Designing a minibinder against a Clostridiaceae calycin-like protein

A tyrosine on a strand, with leucine and phenylalanine nearby, marks the binding site on this calycin-like domain-containing protein from Clostridiaceae. Every structure and binding effect described here is a computational prediction, not a measurement.

Target sequence: MNKKAIISVISKQKGYEDDIIEVVTPGKFYKKDGKYYVVYEETELSGMEGTTTILKVENDEFTLSRKGTINSKMSFKKNGTDHILYSTPQGSLSFSMDIIKVKVDLNDQGGNIYSNYNLNVADGQSISTELNVNVKIIEDINNSIN

Starting binder, 68 residues: EEEEEEEEEIEKFIKYFKLILRFLGFNPRFTDEELEELKEAIKKFRKDGGKDFSELMKELMKIVLKAN

Structure prediction before any mutation:
Amino acid sequence: MNKKAIISVISKQKGYEDDIIEVVTPGKFYKKDGKYYVVYEETELSGMEGTTTILKVENDEFTLSRKGTINSKMSFKKNGTDHILYSTPQGSLSFSMDIIKVKVDLNDQGGNIYSNYNLNVADGQSISTELNVNVKIIEDINNSIN
Amino acid sequence: EEEEEEEEEIEKFIKYFKLILRFLGFNPRFTDEELEELKEAIKKFRKDGGKDFSELMKELMKIVLKAN
Repeated sequence: MNKKAIISVISKQKGYEDDIIEVVTPGKFYKKDGKYYVVYEETELSGMEGTTTILKVENDEFTLSRKGTINSKMSFKKNGTDHILYSTPQGSLSFSMDIIKVKVDLNDQGGNIYSNYNLNVADGQSISTELNVNVKIIEDINNSIN
Repeated sequence: EEEEEEEEEIEKFIKYFKLILRFLGFNPRFTDEELEELKEAIKKFRKDGGKDFSELMKELMKIVLKAN
């Protein structure tokens, strides 16, 4: 199964609710080896132009990988922790991440991926983020009922 | 001029800092005071031999996030 989709991504940071990043972009949604994949290209609106974002979904967990201008991988497991490496030509950063909640409501018809997590960005500072990803299937022109 | 080249290099660091902020989910907007603090921190980093990019970025984040 390989379908075109509209991917809606909303990222909201606690204390910065006036500066929500919302991205709506075409992407791909497919299933391989019992796992769902959501793939889209980042745009200038997200500030990560030239980067491909891949969400790999298995059961009630997912990973978010970025490859291109930005390179990173985040693992979202219930009550999990992770260390994210962010690499640039000038050097690399590591962030620690604490997962508060993960909710996956996704099937062959699309759906929603949600997480609430904390990123520890400096000593004594953390950023709480709510991430919402919606996958809306576009009617497949080649397979649509005329 | 040498001063123009230094400013160009400082602007590159600000560019990468803006990308990091966007990765974290923030719109990279700075007050004039914050921008001055960022530039001074970058100048010091460069004068100290430019070691430990991670530590510089953490310092820049403290400047911006404490303002909110």

That tyrosine is target Tyr86, met by Ile20 and Phe23 in the binder's first helix. The following loop and the third helix supply the binder's other contacts.

1. The first round tries Y16T/S54Y/K58Q. Binder Tyr16 rests on target Thr88, Pro89 and Gln90, while third-helix Ser54 and Lys58 only graze the target. Predicted affinity is about unchanged, and the starting design stays. Thr16 keeps target Thr88 and hydrogen-bonds to Gln90, Tyr54 meets target Leu93, and Gln58 meets target Ala122, so gains may offset losses.

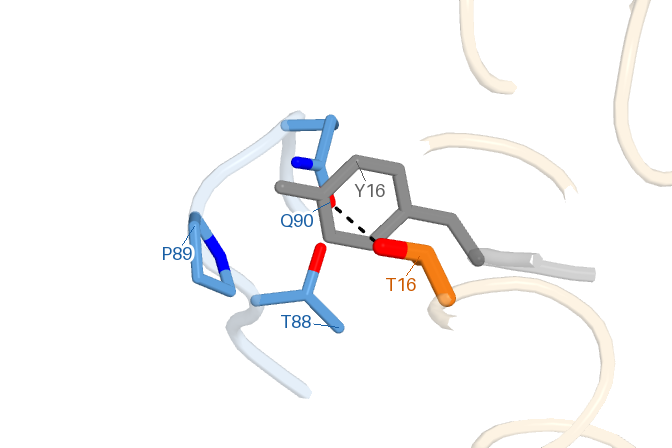
Y16T beside target Thr88, Pro89 and Gln90, with the old side chain gray, the new one orange and target residues blue. These views use one predicted model apiece and draw its polar contacts as dashes; a bond that most other predictions lack is treated as absent in the text.

2. E8K/Y16D/R29D replaces the same tyrosine, binder Glu8, which lacks a steady contact, and binder Arg29, which forms a salt bridge with target Asp19. The variant roughly ties in silico and is not kept. Its placement is uncertain, so contacts cannot explain the tie.

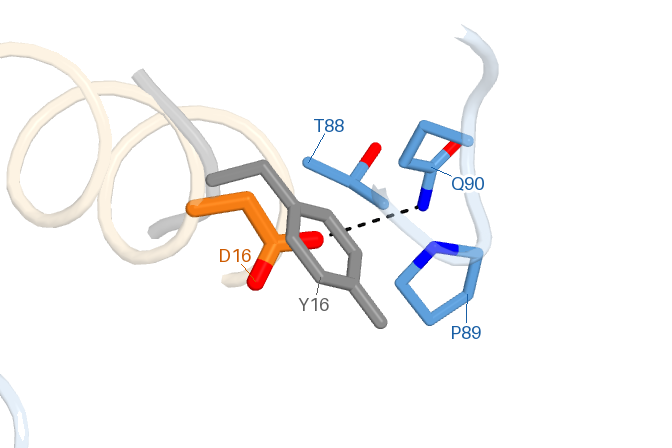
Y16D near target Thr88, Pro89 and Gln90.

3. S54A removes the hydroxyl from a serine that brushes target Ser92 and Leu93. Predicted affinity holds level, leaving the running best in place. Ala54 settles against target Leu93, apparently too small a gain to matter.

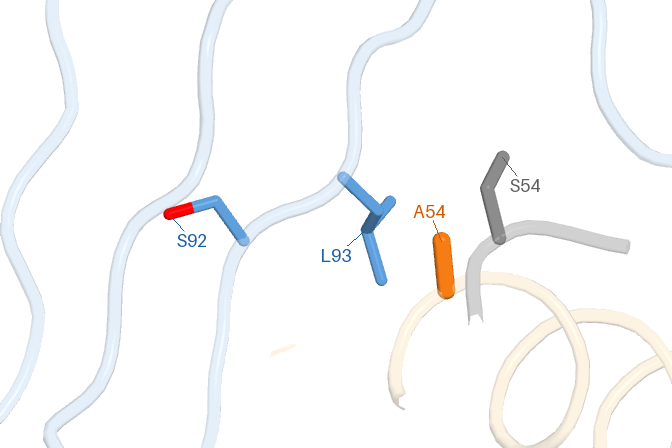
S54A beside target Ser92 and Leu93.

4. I20F changes a first-helix isoleucine that touches target Tyr86 and Leu93 and hydrogen-bonds to the former through its backbone. Predicted affinity is far higher, and this becomes the running best. Phe20 lacks that bond in this model but keeps both neighbors and adds target Phe95 and Val121. The larger ring probably fills this hydrophobic patch more completely.

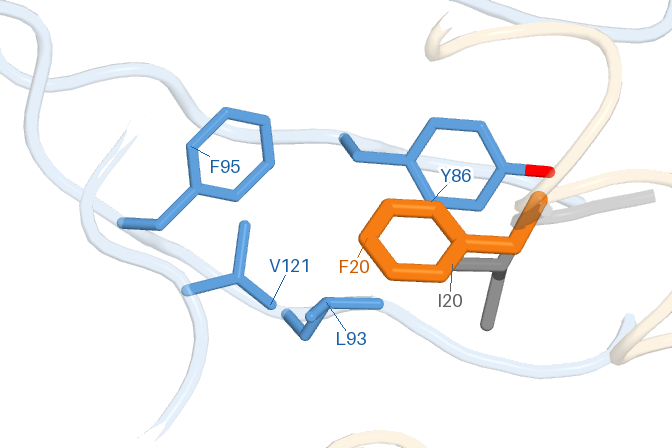
I20F among target Tyr86, Leu93, Phe95 and Val121.

5. N68R alters the binder's last residue, which has no steady partner on the target. The variant underperforms badly in silico and is dropped. No reliable bound arrangement emerges, leaving the cause unclear.

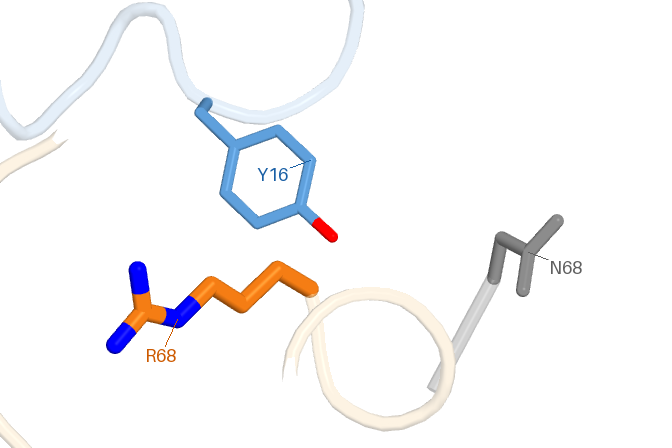
N68R overlaid on the earlier design's pose, near target Tyr16.

6. R22S/N68R pairs that substitution with one at binder Arg22, which touches target Ile21 and Ser46 and hydrogen-bonds to the backbone of Leu45 and Ser46. Predicted affinity is lower, and neither is kept. Ser22 bonds to the target's Ser46 backbone and touches Gly47, while Arg68 contacts target Tyr16 and forms a salt bridge with Asp19. These gains may not repay the loss of Arg22's reach.

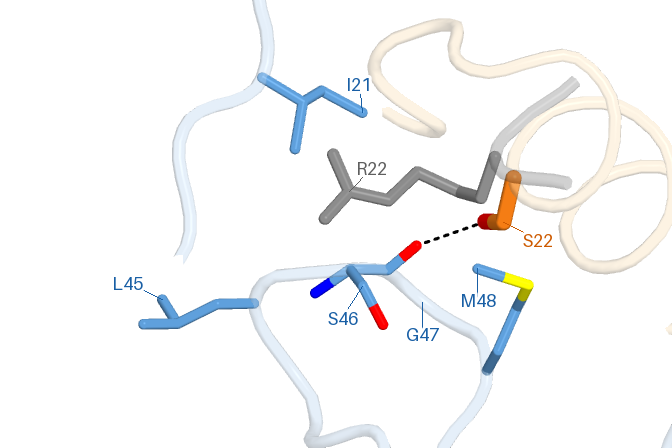
R22S with target Ile21, Leu45, Ser46 and Gly47.

7. N27P/S54A changes binder Asn27, which hydrogen-bonds to target Asp19 and touches Ile21, and binder Ser54, now against target Leu93. The pair performs about evenly in silico and is set aside. Pro27 still touches target Asp19 and Ala54 keeps target Leu93, suggesting that the loop's hydrogen bond is dispensable.

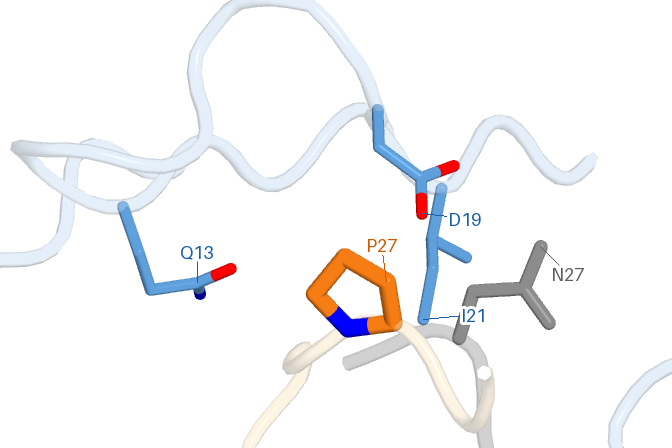
N27P near target Gln13, Asp19 and Ile21.

8. F20M/F53Q removes two binder rings: Phe20 from the hydrophobic patch, and third-helix Phe53 from target Gln90 through Leu93. Predicted affinity is far lower, so both rings stay. The variant cannot be placed reliably. Lost nonpolar surface is a plausible cause, though this round cannot divide the blame.

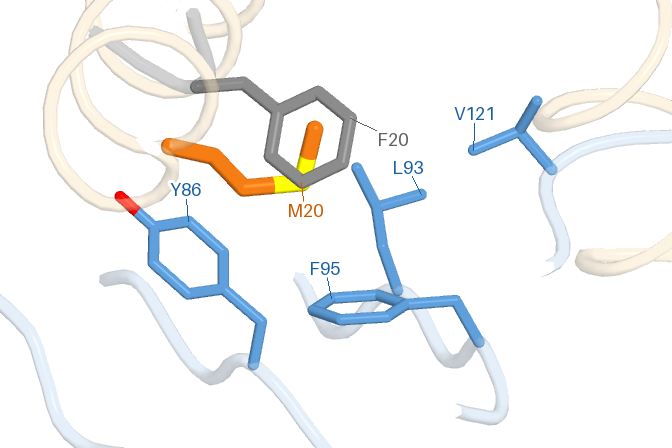
F20M with target Tyr86, Leu93, Phe95 and Val121.

9. R22A/F26M changes binder Arg22, bonded to the target backbone around Ser46, and binder Phe26, a loop residue against target Gln13, Tyr16 and Ile127. It underperforms in silico and is discarded. Ala22 touches only target Gly47, and Met26 hardly reaches the surface. Lost hydrogen bonds or looser packing could be responsible in this setting.

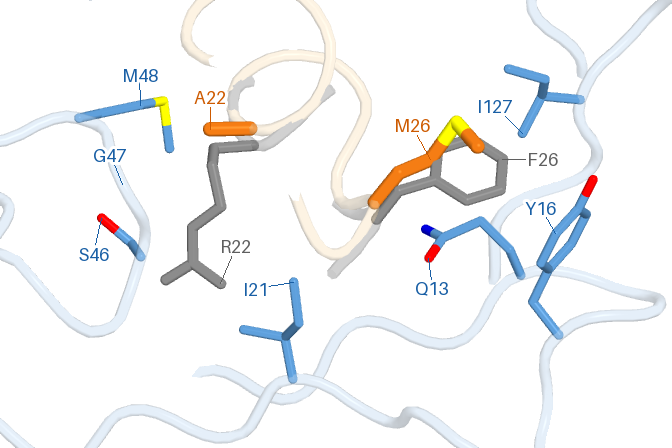
R22A/F26M with target Gln13, Tyr16, Ser46, Gly47 and Ile127.

10. M61N replaces a third-helix methionine that skims target Val121, Ala122 and Ile127. Predicted affinity falls sharply, and methionine stays. There is no dependable model of the complex, but a short polar amide may suit neither these nonpolar neighbors nor the helix itself.

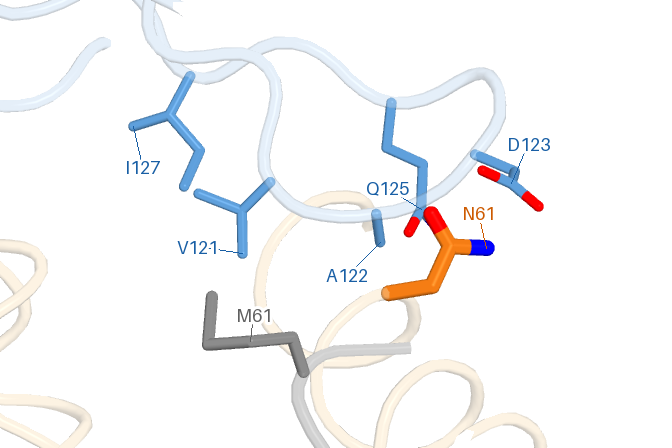
M61N overlaid on the earlier design's pose, near target Val121, Ala122 and Ile127.

11. Y16D/F53W/M61Y changes that same methionine, binder Tyr16, now touching only target Gln90, and binder Phe53, lying along target Gln90 through Leu93. The trio outperforms the running best in silico and is carried forward. Asp16 and Trp53 keep their predecessors' partners, while Tyr61 sits against target Val121 and Ala122. Larger aromatic surfaces may improve the fit, but no single substitution can be credited.

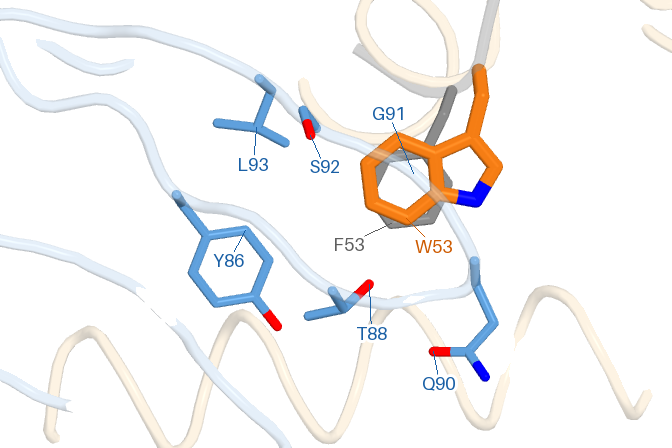
F53W beside target Gln90, Gly91, Ser92 and Leu93.

12. N68R is tried on the new running best, where Asn68 grazes target Tyr16. Predicted affinity is essentially the same, and asparagine stays. Arg68 lies against that tyrosine, a contact perhaps too peripheral to help.

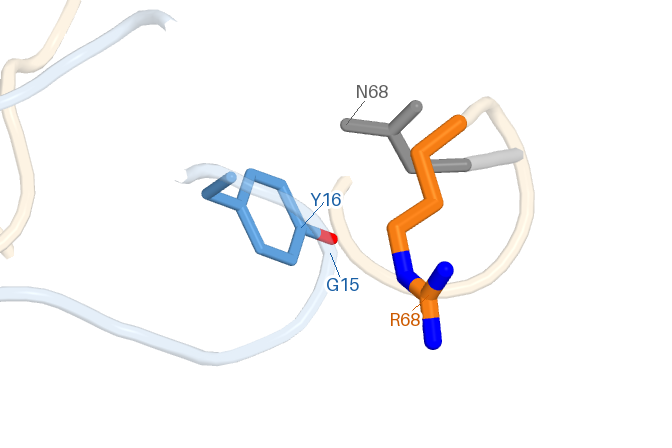
N68R near target Gly15 and Tyr16.

13. F20M alone replaces the ring touching target Tyr86, Leu93, Phe95 and Val121, at a position whose backbone again bonds to Tyr86. The result is lower predicted affinity, so Phe20 remains. Met20 preserves all of these except target Val121, supporting the idea that a broad, rigid ring fills the patch better than an aliphatic chain.

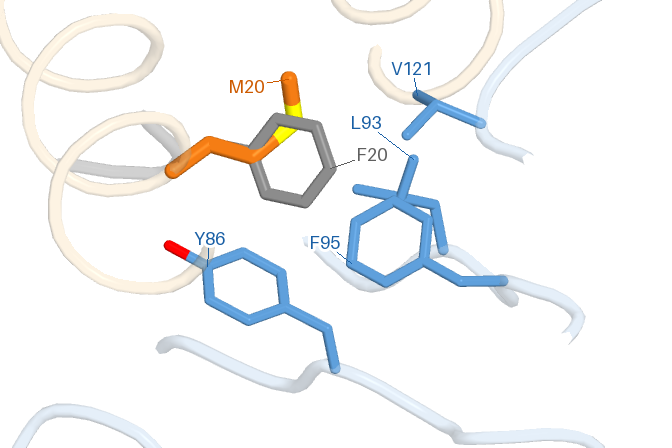
F20M among target Tyr86, Leu93, Phe95 and Val121.

14. L19Y/R22L/L24Y reworks the binder's first helix, where Leu19 touches target Met48 and Ile70, Arg22 touches target Ser46 and Gly47, and Leu24 touches target Phe95, Leu119 and Val121. It underperforms by a wide margin in silico and is dropped. Its position on the target is unresolved, and the tyrosines may be too bulky or polar for spaces that fit leucine.

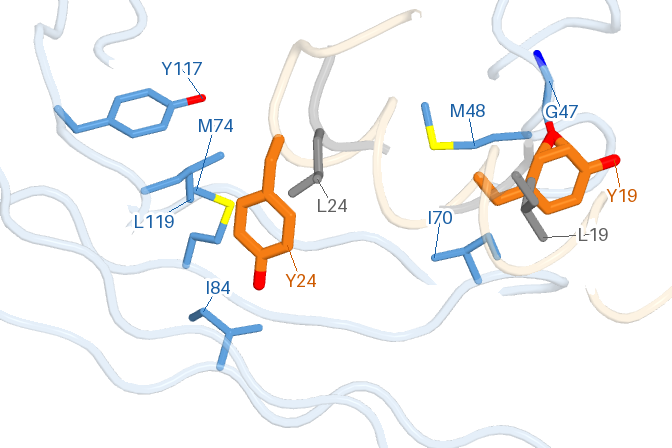
L19Y/L24Y with target Met48, Ile70, Met74 and Leu119.

15. R22S/F26M changes binder Arg22, now against target Ser46 and Gly47 without its earlier hydrogen bonds, and binder Phe26, still on target Gln13, Tyr16 and Ile127. Predicted affinity is higher, and both join the running best. Ser22 touches only target Gly47, and Met26 only target Gln13. Elsewhere, binder Gly25 and Leu65 gain backbone hydrogen bonds to target Ser11 and Tyr16 respectively, while binder Arg29 loses its salt bridge. Slimmer side chains may let the backbone settle. The contrast with rounds 6 and 9 could reflect the different pairing, or an arginine with less to lose.

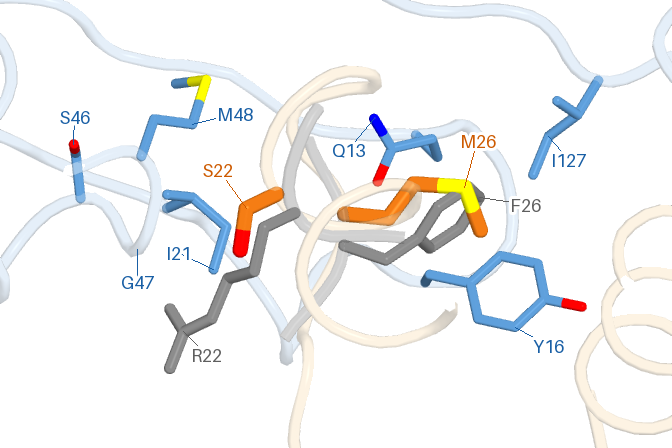
R22S/F26M with target Gln13, Tyr16, Ser46, Gly47 and Ile127.

16. S54A/E59I alters binder Ser54, against target Leu93, and binder Glu59, which has no steady contact. Predicted affinity drops steeply, and the pair is rejected. Neither new residue holds a target contact, and the binder shifts, its Phe17 taking over Phe20's backbone bond to target Tyr86. Since S54A is tolerated earlier, E59I is the likelier cause, though it is never tested alone.

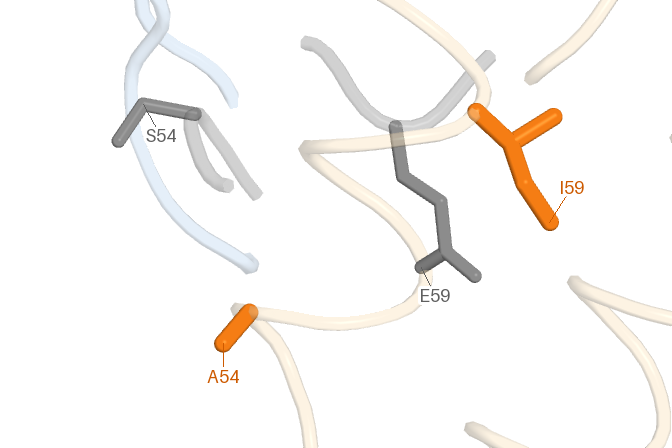
S54A/E59I with the old binder overlaid on the new pose and no target residue close enough to draw.

17. K58L replaces a lysine that hydrogen-bonds to the backbone of target Ser94 and touches Val121. This underperforms in silico, so lysine stays. Leu58 meets target Leu93 and Val121, but its side chain cannot donate a hydrogen bond, which probably costs more than the packing returns.

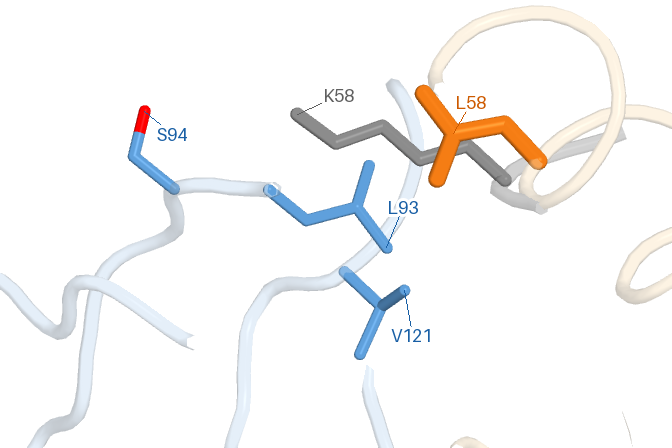
K58L beside target Leu93, Ser94 and Val121.

18. K12Q/N68R changes binder Lys12, which has no lasting contact, and binder Asn68, which brushes target Gly15 and Tyr16. The variant is on a par in silico and is not adopted. Gln12 grazes target Gln90 and Arg68 rests on target Tyr16, both probably too exposed to add much.

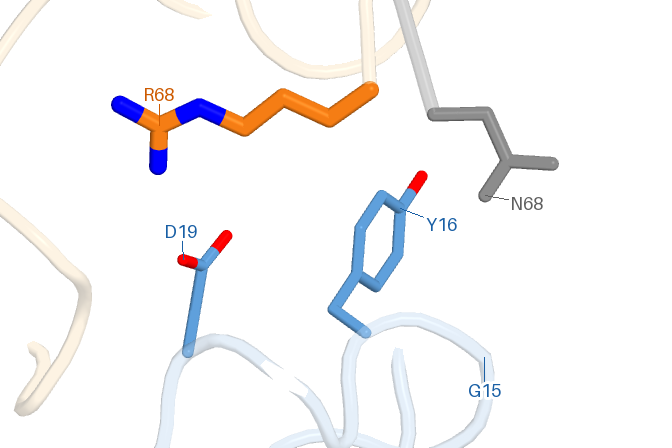
N68R near target Gly15, Tyr16 and Asp19.

19. N68R by itself replaces the same lightly touching asparagine. Predicted affinity stays about level, and the running best stands. Arg68 again meets target Tyr16, suggesting that this contact is worth little.

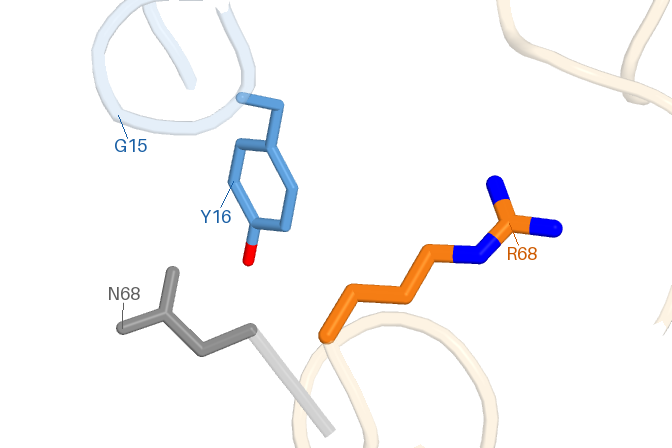
N68R beside target Gly15 and Tyr16.

The overall best is the round 15 design, carrying Y16D/I20F/R22S/F26M/F53W/M61Y. Its interface is modelled with confidence, and its predicted affinity is far higher than that of the start.

Final sequence: EEEEEEEEEIEKFIKDFKLFLSFLGMNPRFTDEELEELKEAIKKFRKDGGKDWSELMKELYKIVLKAN

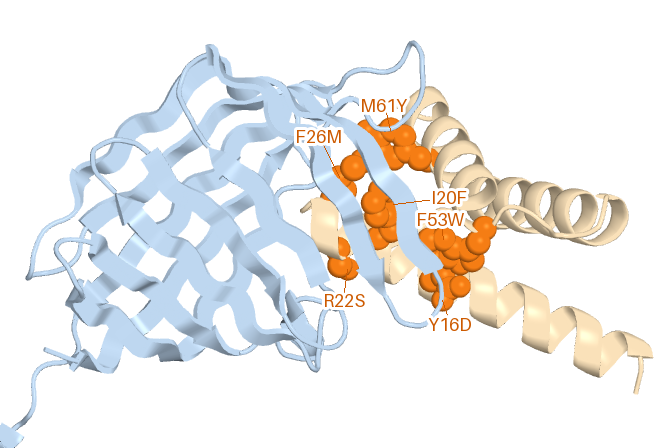
The whole final complex, with the target pale blue, the binder pale orange and side chains that differ from the start as orange spheres.

The predictions favor a hydrophobic center on the binder's first helix. Phenylalanine at position 20 has the clearest support, beating isoleucine and methionine against target Tyr86, Leu93, Phe95 and Val121. Binder Leu19, Phe23 and Leu24 extend that surface, though none is tested alone. On the third helix, the predictions favor large aromatics at 53 and 61, introduced together with Asp16, and a lysine at 58 that can reach the target backbone. Binder Ser22 and Met26 are favored as a pair once those residues are present.

The predictions argue against polar amides at binder position 61 and possibly 53, leucine at 58, and the combinations L19Y/R22L/L24Y and S54A/E59I. Arginine at 68 is neutral at best, even where it adds a contact.